# A nanobody on a VapC toxin: reading the interface loop by loop

The target is a VapC toxin family PIN domain ribonuclease from Burkholderiales, and the binder is a nanobody. Residues are numbered sequentially along each chain as shown.

Target sequence: MVADSGPLLALFNSADHWHLRVLGWLQANAQATLLTTWPVLTEVCALLTRRVGNAAALDFLRWGQRGGFTLDAPTPQALPDALAQVLQISERFHDLPFDLADASVAQAAARLGLRHGWALRHVLRDGWLS

Starting nanobody: QVQLQESGGGLVQAGDSLRLSCTTSGSTFSLMRMGWFRQAPGEEREFGASINMLGRTNYADSVKGRFTISRDNAKNTVYLQMNSLKAEDTAVYYCAAGFSLNSTLESEYDYWGQGTQVTVSS

Predicted structure:
Amino acid sequence: MVADSGPLLALFNSADHWHLRVLGWLQANAQATLLTTWPVLTEVCALLTRRVGNAAALDFLRWGQRGGFTLDAPTPQALPDALAQVLQISERFHDLPFDLADASVAQAAARLGLRHGWALRHVLRDGWLS
Amino acid sequence: QVQLQESGGGLVQAGDSLRLSCTTSGSTFSLMRMGWFRQAPGEEREFGASINMLGRTNYADSVKGRFTISRDNAKNTVYLQMNSLKAEDTAVYYCAAGFSLNSTLESEYDYWGQGTQVTVSS
């Protein structure tokens, strides 16, 4: 399962509209492996710091350190291909609100070739949950 | 920042029951593994019980069947119900919290309370 920024932000902010839904999903899916990317980490930490406080961003990182998620990181040898793929995806969606974090998640999901690698946001949306 | 506050310690007689509470500040309680550790005078701190975010519990052999850990996410509180207390249960009891899903290791707990004294007299 590839996790994007939205659900991760909601998990670490109890005032977020989606907080209880994301928490409930995580509790029901304890065996799911969450994979995320460095751009997502950067975005989540920045927004948690602004919206909640630095302590929430650190707790998010502690959670990850303790196995809350795994981090997709290209090797130095694979980095040029990963960057090219991120650029190609970003160019395809250039007319949408589609940032580096979105592109990094899309690249990771495509590289792993997994349909069940649904972003955590997609798992919680009405359109696919039904 | 997560802060933990224990309460409910005291002096009791062997065979009595006692319930400890640990209140947690912050927004992440529901995600946390909560644990109780204890330290007798002159001994190393030892694991007693834990409960993870899924409600799954673990107990040290010395307390299994006598102690029960539980949590109330609405109150950000974890409890330790201690039944059939023995003199060897005399210790300072520490509440601890971390983000590990499946660990009893002391090093996997990031936050610790000040401790509460439990004394079991003969």
């Amino acid at each position: 399962m590839v996790a994007d920024s939205g659900p991760l932000l909601a998990l670490f902010n109890s005032a977020d509209h989606w907080h209880l839904r994301v928490l409930g999903w995580l509790q029901a899916n304890a065996q799911a492996t969450l994979l995320t990317t460095w751009p997502v980490l950067t975005e989540v930490c920045a927004l948690l710091t602004r919206r909640v406080g630095n302590a929430a961003a650190l707790d998010f990182l502690r959670w990850g350190q303790r196995g809350g998620f795994t981090l997709d990181a290209p090797t130095p040898q694979a980095l040029p291909d990963a960057l090219a793929q991120v650029l190609q995806i970003s160019e395809r969606f250039h007319d949408l609100p589609f940032d580096l974090a979105d592109a990094s998640v899309a690249q990771a999901a495509a590289r792993l070739g997994l349909r069940h690698g649904w972003a955590l946001r997609h798992v919680l949306r009405d359109g696919w949950l039904s | 920042q997560v802060q933990l506050q224990e309460s409910g310690g005291g002096l009791v007689q062997a065979g009595d029951s006692l319930r400890l509470s640990c209140t947690t500040s912050g927004s992440t309680f529901s995600l946390m593994r909560m644990g109780w550790f204890r330290q007798a005078p002159g001994e190393e701190r030892e694991f007693g019980a834990s409960i993870n975010m899924l409600g799954r519990t673990n107990y040290a052999d010395s307390v299994k069947g006598r102690f029960t850990i539980s949590r109330d996410n609405a109150k950000n509180t974890v409890y330790l119900q201690m039944n059939s207390l023995k003199a060897e249960d005399t210790a300072v009891y520490y509440c601890a919290a971390g983000f590990s899903l499946n660990s009893t290791l002391e090093s996997e707990y990031d936050y610790w309370g000040q401790g509460t004294q439990v004394t079991v007299s003969s």

Every structure and outcome below is computed by a structure prediction model, not measured, so real binding may differ.

## CDR1 and the target's leucines

Does binding improve over the starting design, our first incumbent, when a small CDR1 serine becomes a large aromatic, Ser30Trp? No, predicted binding declines, and by a wide margin. In the incumbent, Ser30 rests against the target's Leu23. With tryptophan, the model finds no placement it trusts, so there are no new contacts to compare. The likeliest reason is size: tryptophan is far bulkier than serine and may not fit the space beside Leu23. Ser30 stays.

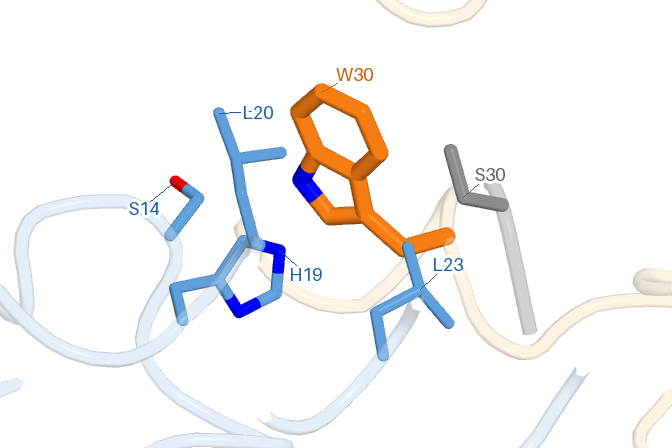
Close-up of Ser30Trp, with the old side chain in gray, the new one in orange and the target's Ser14, His19, Leu20 and Leu23 in blue. Only one of the repeated predictions is pictured each time, with dashes for its possible hydrogen bonds; some don't hold up in repeat predictions, and the text doesn't count them.

Now two CDR1 mutations and one in CDR2 arrive together: Ser27Asp/Leu31Val/Leu54Tyr. Is this mutant a stronger binder than the incumbent, or a weaker one? A stronger binder, according to the model, and plainly so. Ser27 only touched the target's Ser14; Asp27 hydrogen-bonds to it and also reaches Val52. Val31 keeps Leu11 and Phe12 but gives up Leu23. Tyr54 holds on to Gln27 and Ala30 and adds Leu26, perhaps because its ring offers a broader surface. Nearby, the binder's Thr28 gains Ala56 and a hydrogen bond to Asp59. The three mutations came as a set, so none can claim the gain alone. All three carry forward.

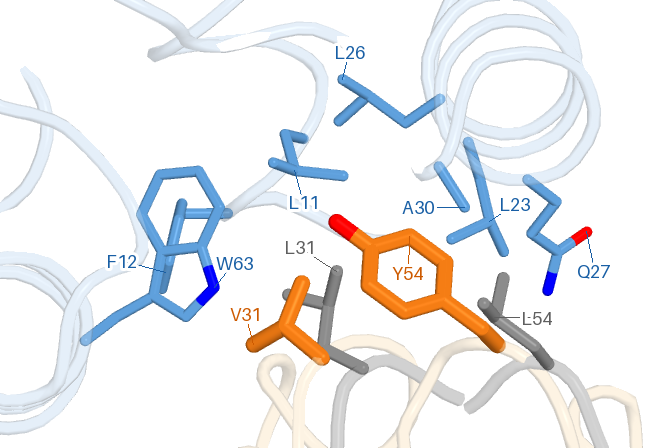
Close-up of Leu31Val and Leu54Tyr beside the target's Leu11, Phe12, Leu23, Leu26, Gln27, Ala30 and Trp63.

Judge the Ser30Leu/Val31Ile/Asp110Trp mutant, which enlarges two CDR1 side chains and replaces an acid in CDR3: does binding to the target drop? Yes, it is predicted to drop a long way. The incumbent's Asp110 forms a salt bridge with the target's Arg66, and tryptophan, having no charge, cannot. That may be part of the trouble, but the model offers no reliable pose, and the three changes can't be separated. The incumbent keeps Ser30, Val31 and Asp110.

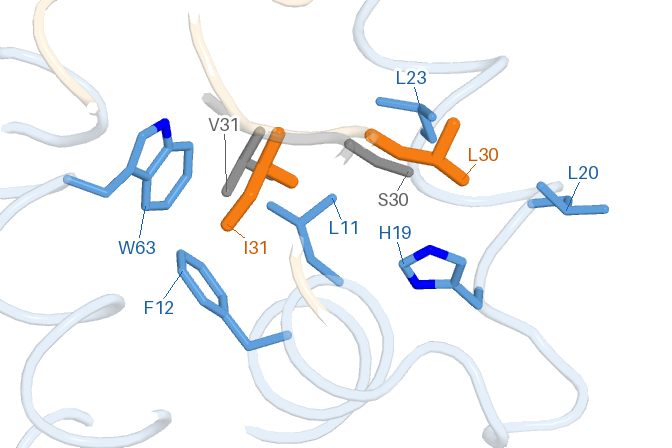
Close-up of Ser30Leu and Val31Ile beside the target's Leu11, Phe12, His19, Leu20, Leu23 and Trp63.

## CDR2 and CDR3 at the two edges

What of Tyr54Arg/Phe99Val/Asp110Glu, one mutation in CDR2 and two in CDR3: has predicted binding improved? No, it has declined sharply. In the incumbent, Tyr54 lies against the target's Leu26, Gln27 and Ala30, while Phe99 covers Asp59, Arg62, Trp63 and Arg66. Arginine brings charge to the first site, and valine is much smaller than phenylalanine at the second. Either could hurt, though glutamate at least keeps the negative charge of Asp110. Again no dependable pose emerges, so the blame stays shared, and the incumbent is unchanged.

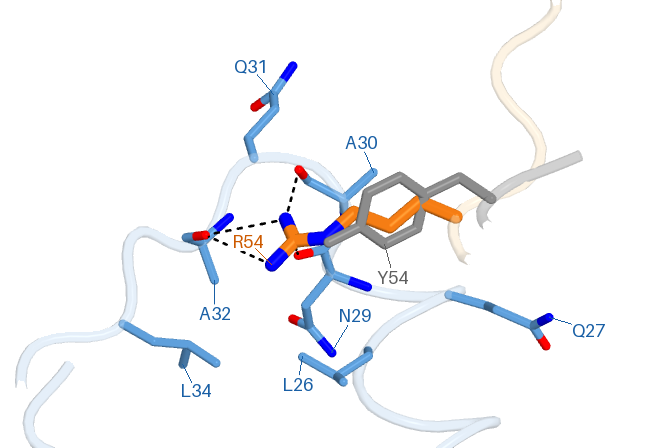
Close-up of Tyr54Arg beside the target's Leu26, Gln27, Asn29, Ala30, Gln31, Ala32 and Leu34.

Next door in CDR2, Gly55 makes no steady contact with the target. Is the Gly55Leu mutant a stronger binder than the incumbent, or a weaker one? A stronger binder, the model predicts, by a plain margin. Yet Leu55 only grazes the target's Gln27. That light touch hardly accounts for the improvement, and the contacts offer no better explanation. This mutation stands alone, so the predicted gain belongs to it, and Leu55 carries forward.

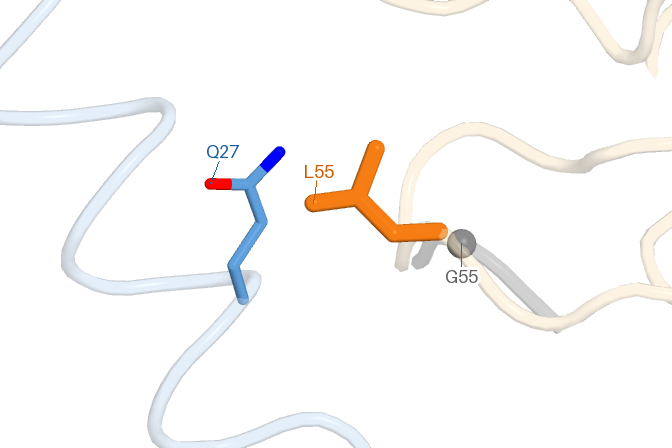
Close-up of Gly55Leu beside the target's Gln27.

Consider Thr28Gly/Ser30Thr/Tyr54Leu, with two mutations in CDR1 and one in CDR2. Does binding drop? Yes, and the predicted fall is large. Thr28 had been touching Phe12, Ala56 and Asp59 on the target, with a hydrogen bond to Asp59. Glycine has no side chain to do any of this, which is a probable source of loss. Thr30 keeps the serine's hydrogen bond to His19 and its contact with Leu23, and Leu54 still touches everything Tyr54 did. Farther off, the binder's Tyr111 loses its hydrogen bond to Arg62. The mutations remain entangled, and the incumbent stands.

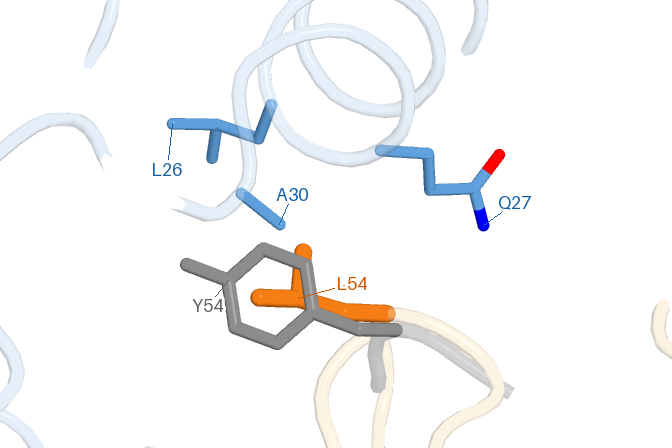
Close-up of Tyr54Leu beside the target's Leu26, Gln27 and Ala30.

In CDR3, Ser100 sits at the margin, just brushing the target's Arg66. Does Ser100Tyr improve predicted binding? No, binding declines, though not drastically. Tyr100 lies more fully against Arg66, so the local picture looks better while the overall prediction looks worse. The contacts don't explain the mismatch. Ser100 is retained.

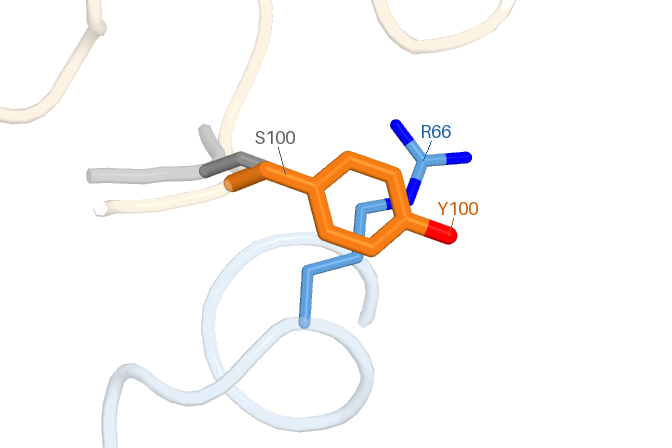
Close-up of Ser100Tyr beside the target's Arg66.

## The middle of CDR2

Met53 touches the target's Trp63 with its side chain, while its backbone hydrogen-bonds to Gln27. Would the Met53Tyr mutant be a stronger or a weaker binder than the incumbent? A weaker one, by the model's reckoning. Tyr53 keeps both of those interactions, then adds contact with Leu26 and a hydrogen bond to Trp63. On paper that is a richer set, so the listed contacts can't account for the decline. Met53 remains.

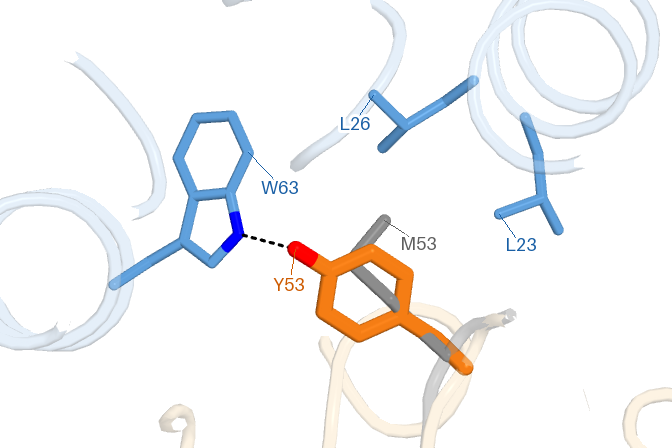
Close-up of Met53Tyr beside the target's Leu23, Leu26 and Trp63.

One position along, Tyr54Asp puts a short, charged side chain where an aromatic ring was. Does binding drop? Yes, it is expected to drop heavily. Tyr54 had lain against Leu26, Gln27 and Ala30; Asp54 loses Leu26 and just grazes the other two. Aspartate is smaller and negatively charged, so it probably makes a poor partner for this largely nonpolar patch. The binder's Met53 also shifts its contact from Trp63 to Leu26. As a lone mutation, this ties the predicted loss directly to position 54, where tyrosine stays.

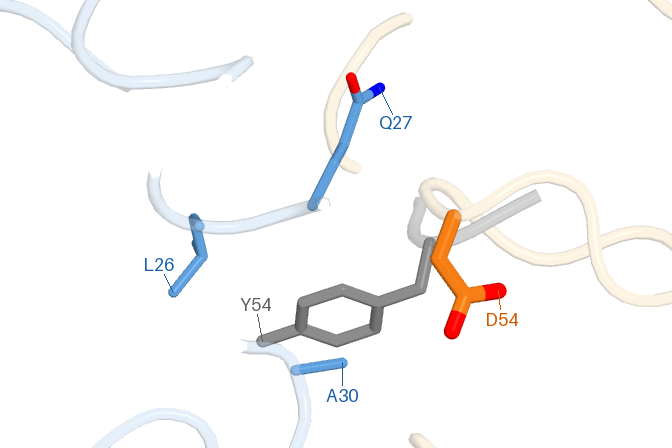
Close-up of Tyr54Asp beside the target's Leu26, Gln27 and Ala30.

Back at position 53, is binding improved by the largest aromatic, Met53Trp? No, the model has it declining severely. Trp53 keeps the backbone hydrogen bond to Gln27 and the contact with Trp63, and it adds Leu26. As with tyrosine here, more contact comes with weaker predicted binding. Crowding by a bulky ring is one possible reason, though the contacts don't show it. Methionine holds its place.

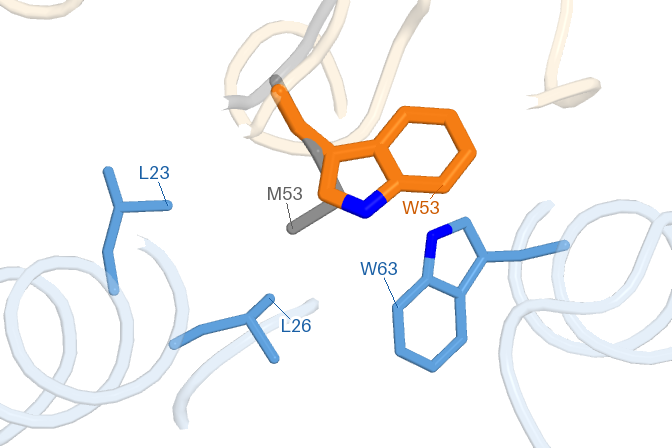
Close-up of Met53Trp beside the target's Leu23, Leu26 and Trp63.

## CDR1 and CDR3, revisited

Three CDR1 mutations come together in Thr28Ser/Ser30Leu/Arg33Leu. Is this mutant a stronger binder than the incumbent, or a weaker one? A stronger binder, the model suggests, by a clear margin. Ser28 keeps Phe12 and the hydrogen bond to Asp59 but lets go of Ala56. Leu30 trades the serine's hydrogen bond to His19 for contact with His19, Leu20 and Leu23, a plausible gain since leucine is nonpolar like two of its neighbors. Position 33 has no steady target contact before or after. The credit is shared, and all three mutations carry forward.

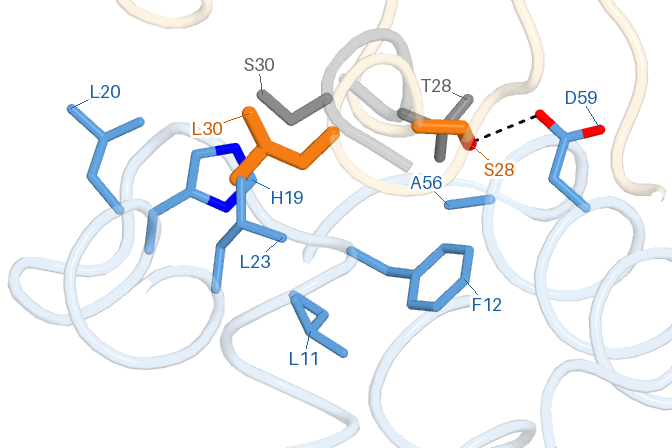
Close-up of Thr28Ser and Ser30Leu beside the target's Leu11, Phe12, His19, Leu20, Leu23, Ala56 and Asp59.

Take Tyr54Arg/Phe99Trp/Leu101Tyr, spanning CDR2 and CDR3: does binding to the target drop? Yes, by a large predicted amount. Arg54 forms hydrogen bonds to the backbone of Asn29, Ala30 and Ala32, but gives up the tyrosine's contacts with Leu26 and Gln27. Trp99 keeps Phe99's neighbors and adds Arg66, while position 101 barely meets Arg66 either way. Meanwhile the binder's Tyr111 loses its hydrogen bonds to Asp59 and Arg62. The new polar contacts may not repay those losses, but no single mutation can be blamed. The incumbent holds.

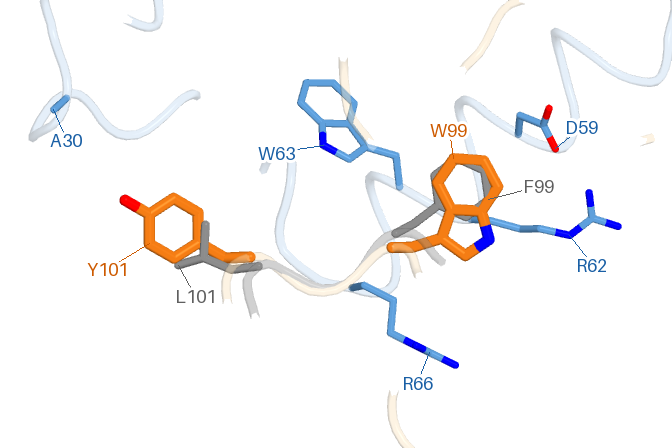
Close-up of Phe99Trp and Leu101Tyr beside the target's Ala30, Asp59, Arg62, Trp63 and Arg66.

Ser100Tyr returns, now alongside the new CDR1. Has predicted binding improved this time? No, it is on a par with the incumbent. Tyr100 again lies against Arg66, where Ser100 scarcely reaches. The extra contact seems to bring no net benefit, and the contacts don't say why the earlier penalty is absent. Ser100 stays.

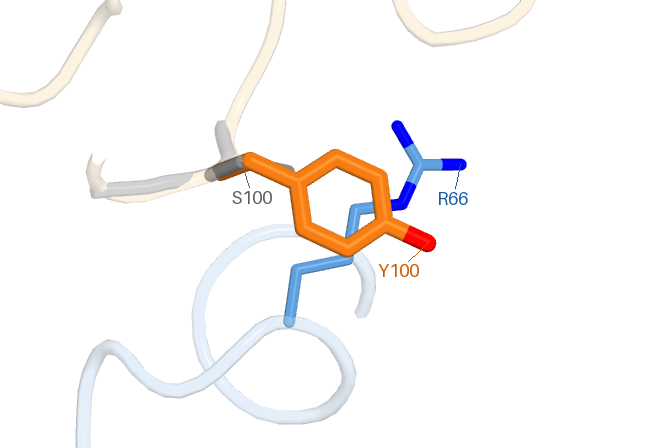
Close-up of Ser100Tyr, made in the later incumbent, beside the target's Arg66.

Now Asp27Ser/Val31Phe/Tyr54Asp alters two CDR1 positions and one in CDR2. Is the mutant stronger or weaker than the incumbent? A much weaker binder, by prediction. Ser27 loses the aspartate's hydrogen bonds to Ser14 and its contact with Val52. Phe31 gains Leu23 but loses Trp63, and the binder's Ser28 lets go of Phe12 and Asp59. Asp54 merely skims Gln27 and Ala30; since that mutation was heavily unfavorable alone, it probably contributes here. What the other two add is unclear, and none is kept.

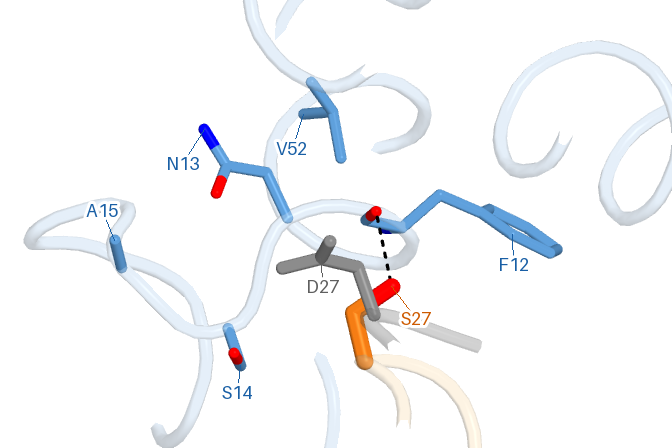
Close-up of Asp27Ser beside the target's Phe12, Asn13, Ser14, Ala15 and Val52.

For Tyr54Asn/Phe99Tyr/Asp110Asn, across CDR2 and CDR3, does binding drop? Yes, steeply, in the model's view. Asn54 has only faint contact with Leu26, Gln27 and Ala30. Tyr99 keeps its predecessor's neighbors and adds Arg66 and a hydrogen bond to Asp59. Asn110, being uncharged, cannot maintain the salt bridge with Arg66, although the binder's Glu108 picks one up. Weakened contact at 54 and lost charge at 110 are both reasonable suspects, but they can't be told apart. The incumbent is unchanged.

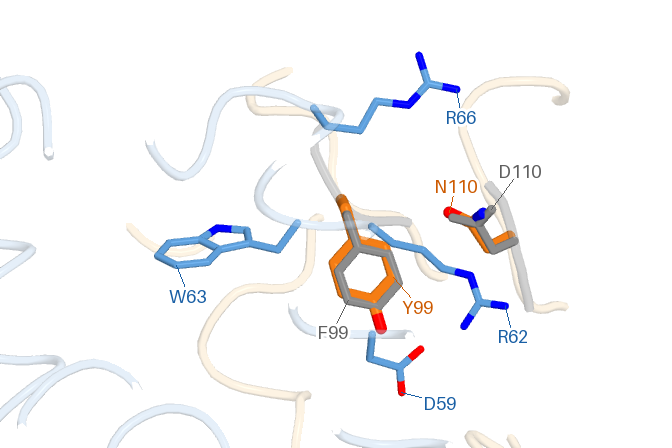
Close-up of Phe99Tyr and Asp110Asn beside the target's Asp59, Arg62, Trp63 and Arg66.

Finally, does Asp27Tyr/Leu30Tyr/Ser100Arg, with two mutations in CDR1 and one in CDR3, improve binding? No, the model expects a plain decline. Tyr27 gives up Ser14 but gains Ala55, Ala56 and Asp59, with hydrogen bonds. Tyr30 swaps Leu20 for Ser14. Arg100 sits against the target's Arg66, where two positive charges should repel, one possible cost among the three changes. None is carried forward.

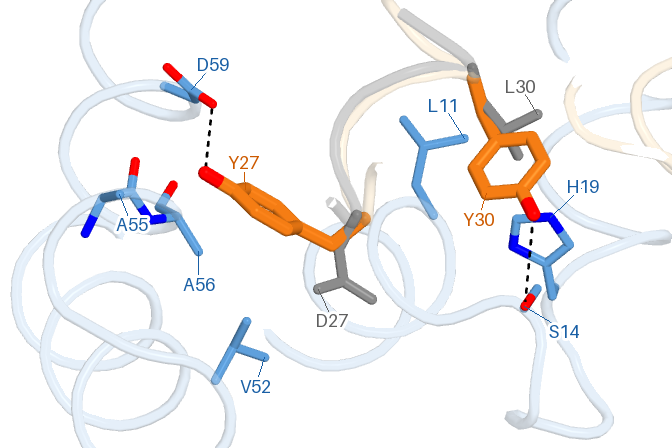
Close-up of Asp27Tyr and Leu30Tyr beside the target's Leu11, Ser14, His19, Val52, Ala55, Ala56 and Asp59.

The overall best is therefore the Thr28Ser/Ser30Leu/Arg33Leu mutant, which also carries Ser27Asp, Leu31Val, Leu54Tyr and Gly55Leu. It is predicted to bind far more strongly than the starting design.

Final nanobody: QVQLQESGGGLVQAGDSLRLSCTTSGDSFLVMLMGWFRQAPGEEREFGASINMYLRTNYADSVKGRFTISRDNAKNTVYLQMNSLKAEDTAVYYCAAGFSLNSTLESEYDYWGQGTQVTVSS

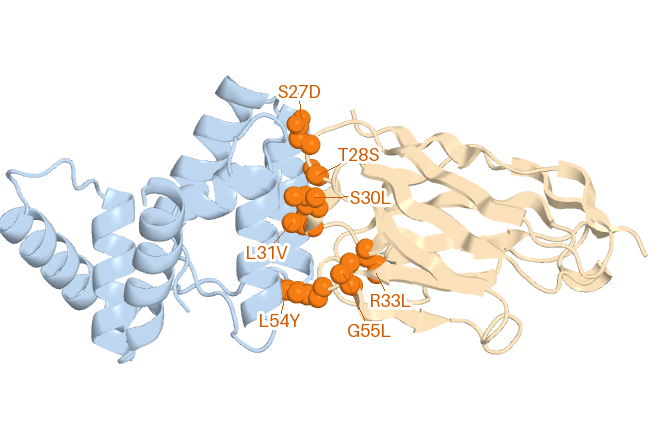
The whole final complex, with the target in pale blue, the binder in pale orange and the side chains that differ from the start as orange spheres.

## What this target wants from a binder

The predictions favor a CDR1 that mixes polar and nonpolar side chains. Aspartate at 27 suits Ser14, and a small hydroxyl residue at 28 suits Asp59. Leucine at 30 and valine at 31 suit the greasy surface around Leu11, Phe12, Leu20 and Leu23. These preferences come from combined mutations, and leucine at 30 also appeared in a failing set, so they are tentative. Tryptophan at 30 is the clearer thing to avoid.

In CDR2, tyrosine at 54 is the best-supported choice: aspartate alone is heavily penalized, and every set that replaced the tyrosine fell far behind. Methionine at 53 is favored over tyrosine and, more strongly, tryptophan. Leucine at 55 helps for reasons the contacts don't reveal.

In CDR3, the predictions favor keeping phenylalanine at 99 against Arg62 and Trp63, and aspartate at 110 to pair with Arg66, though their replacements were only tried in combinations. Tyrosine at 100 offers no predicted advantage. The broader lesson is that added contact is not enough: several mutants touch more of the target and are still predicted to bind less well.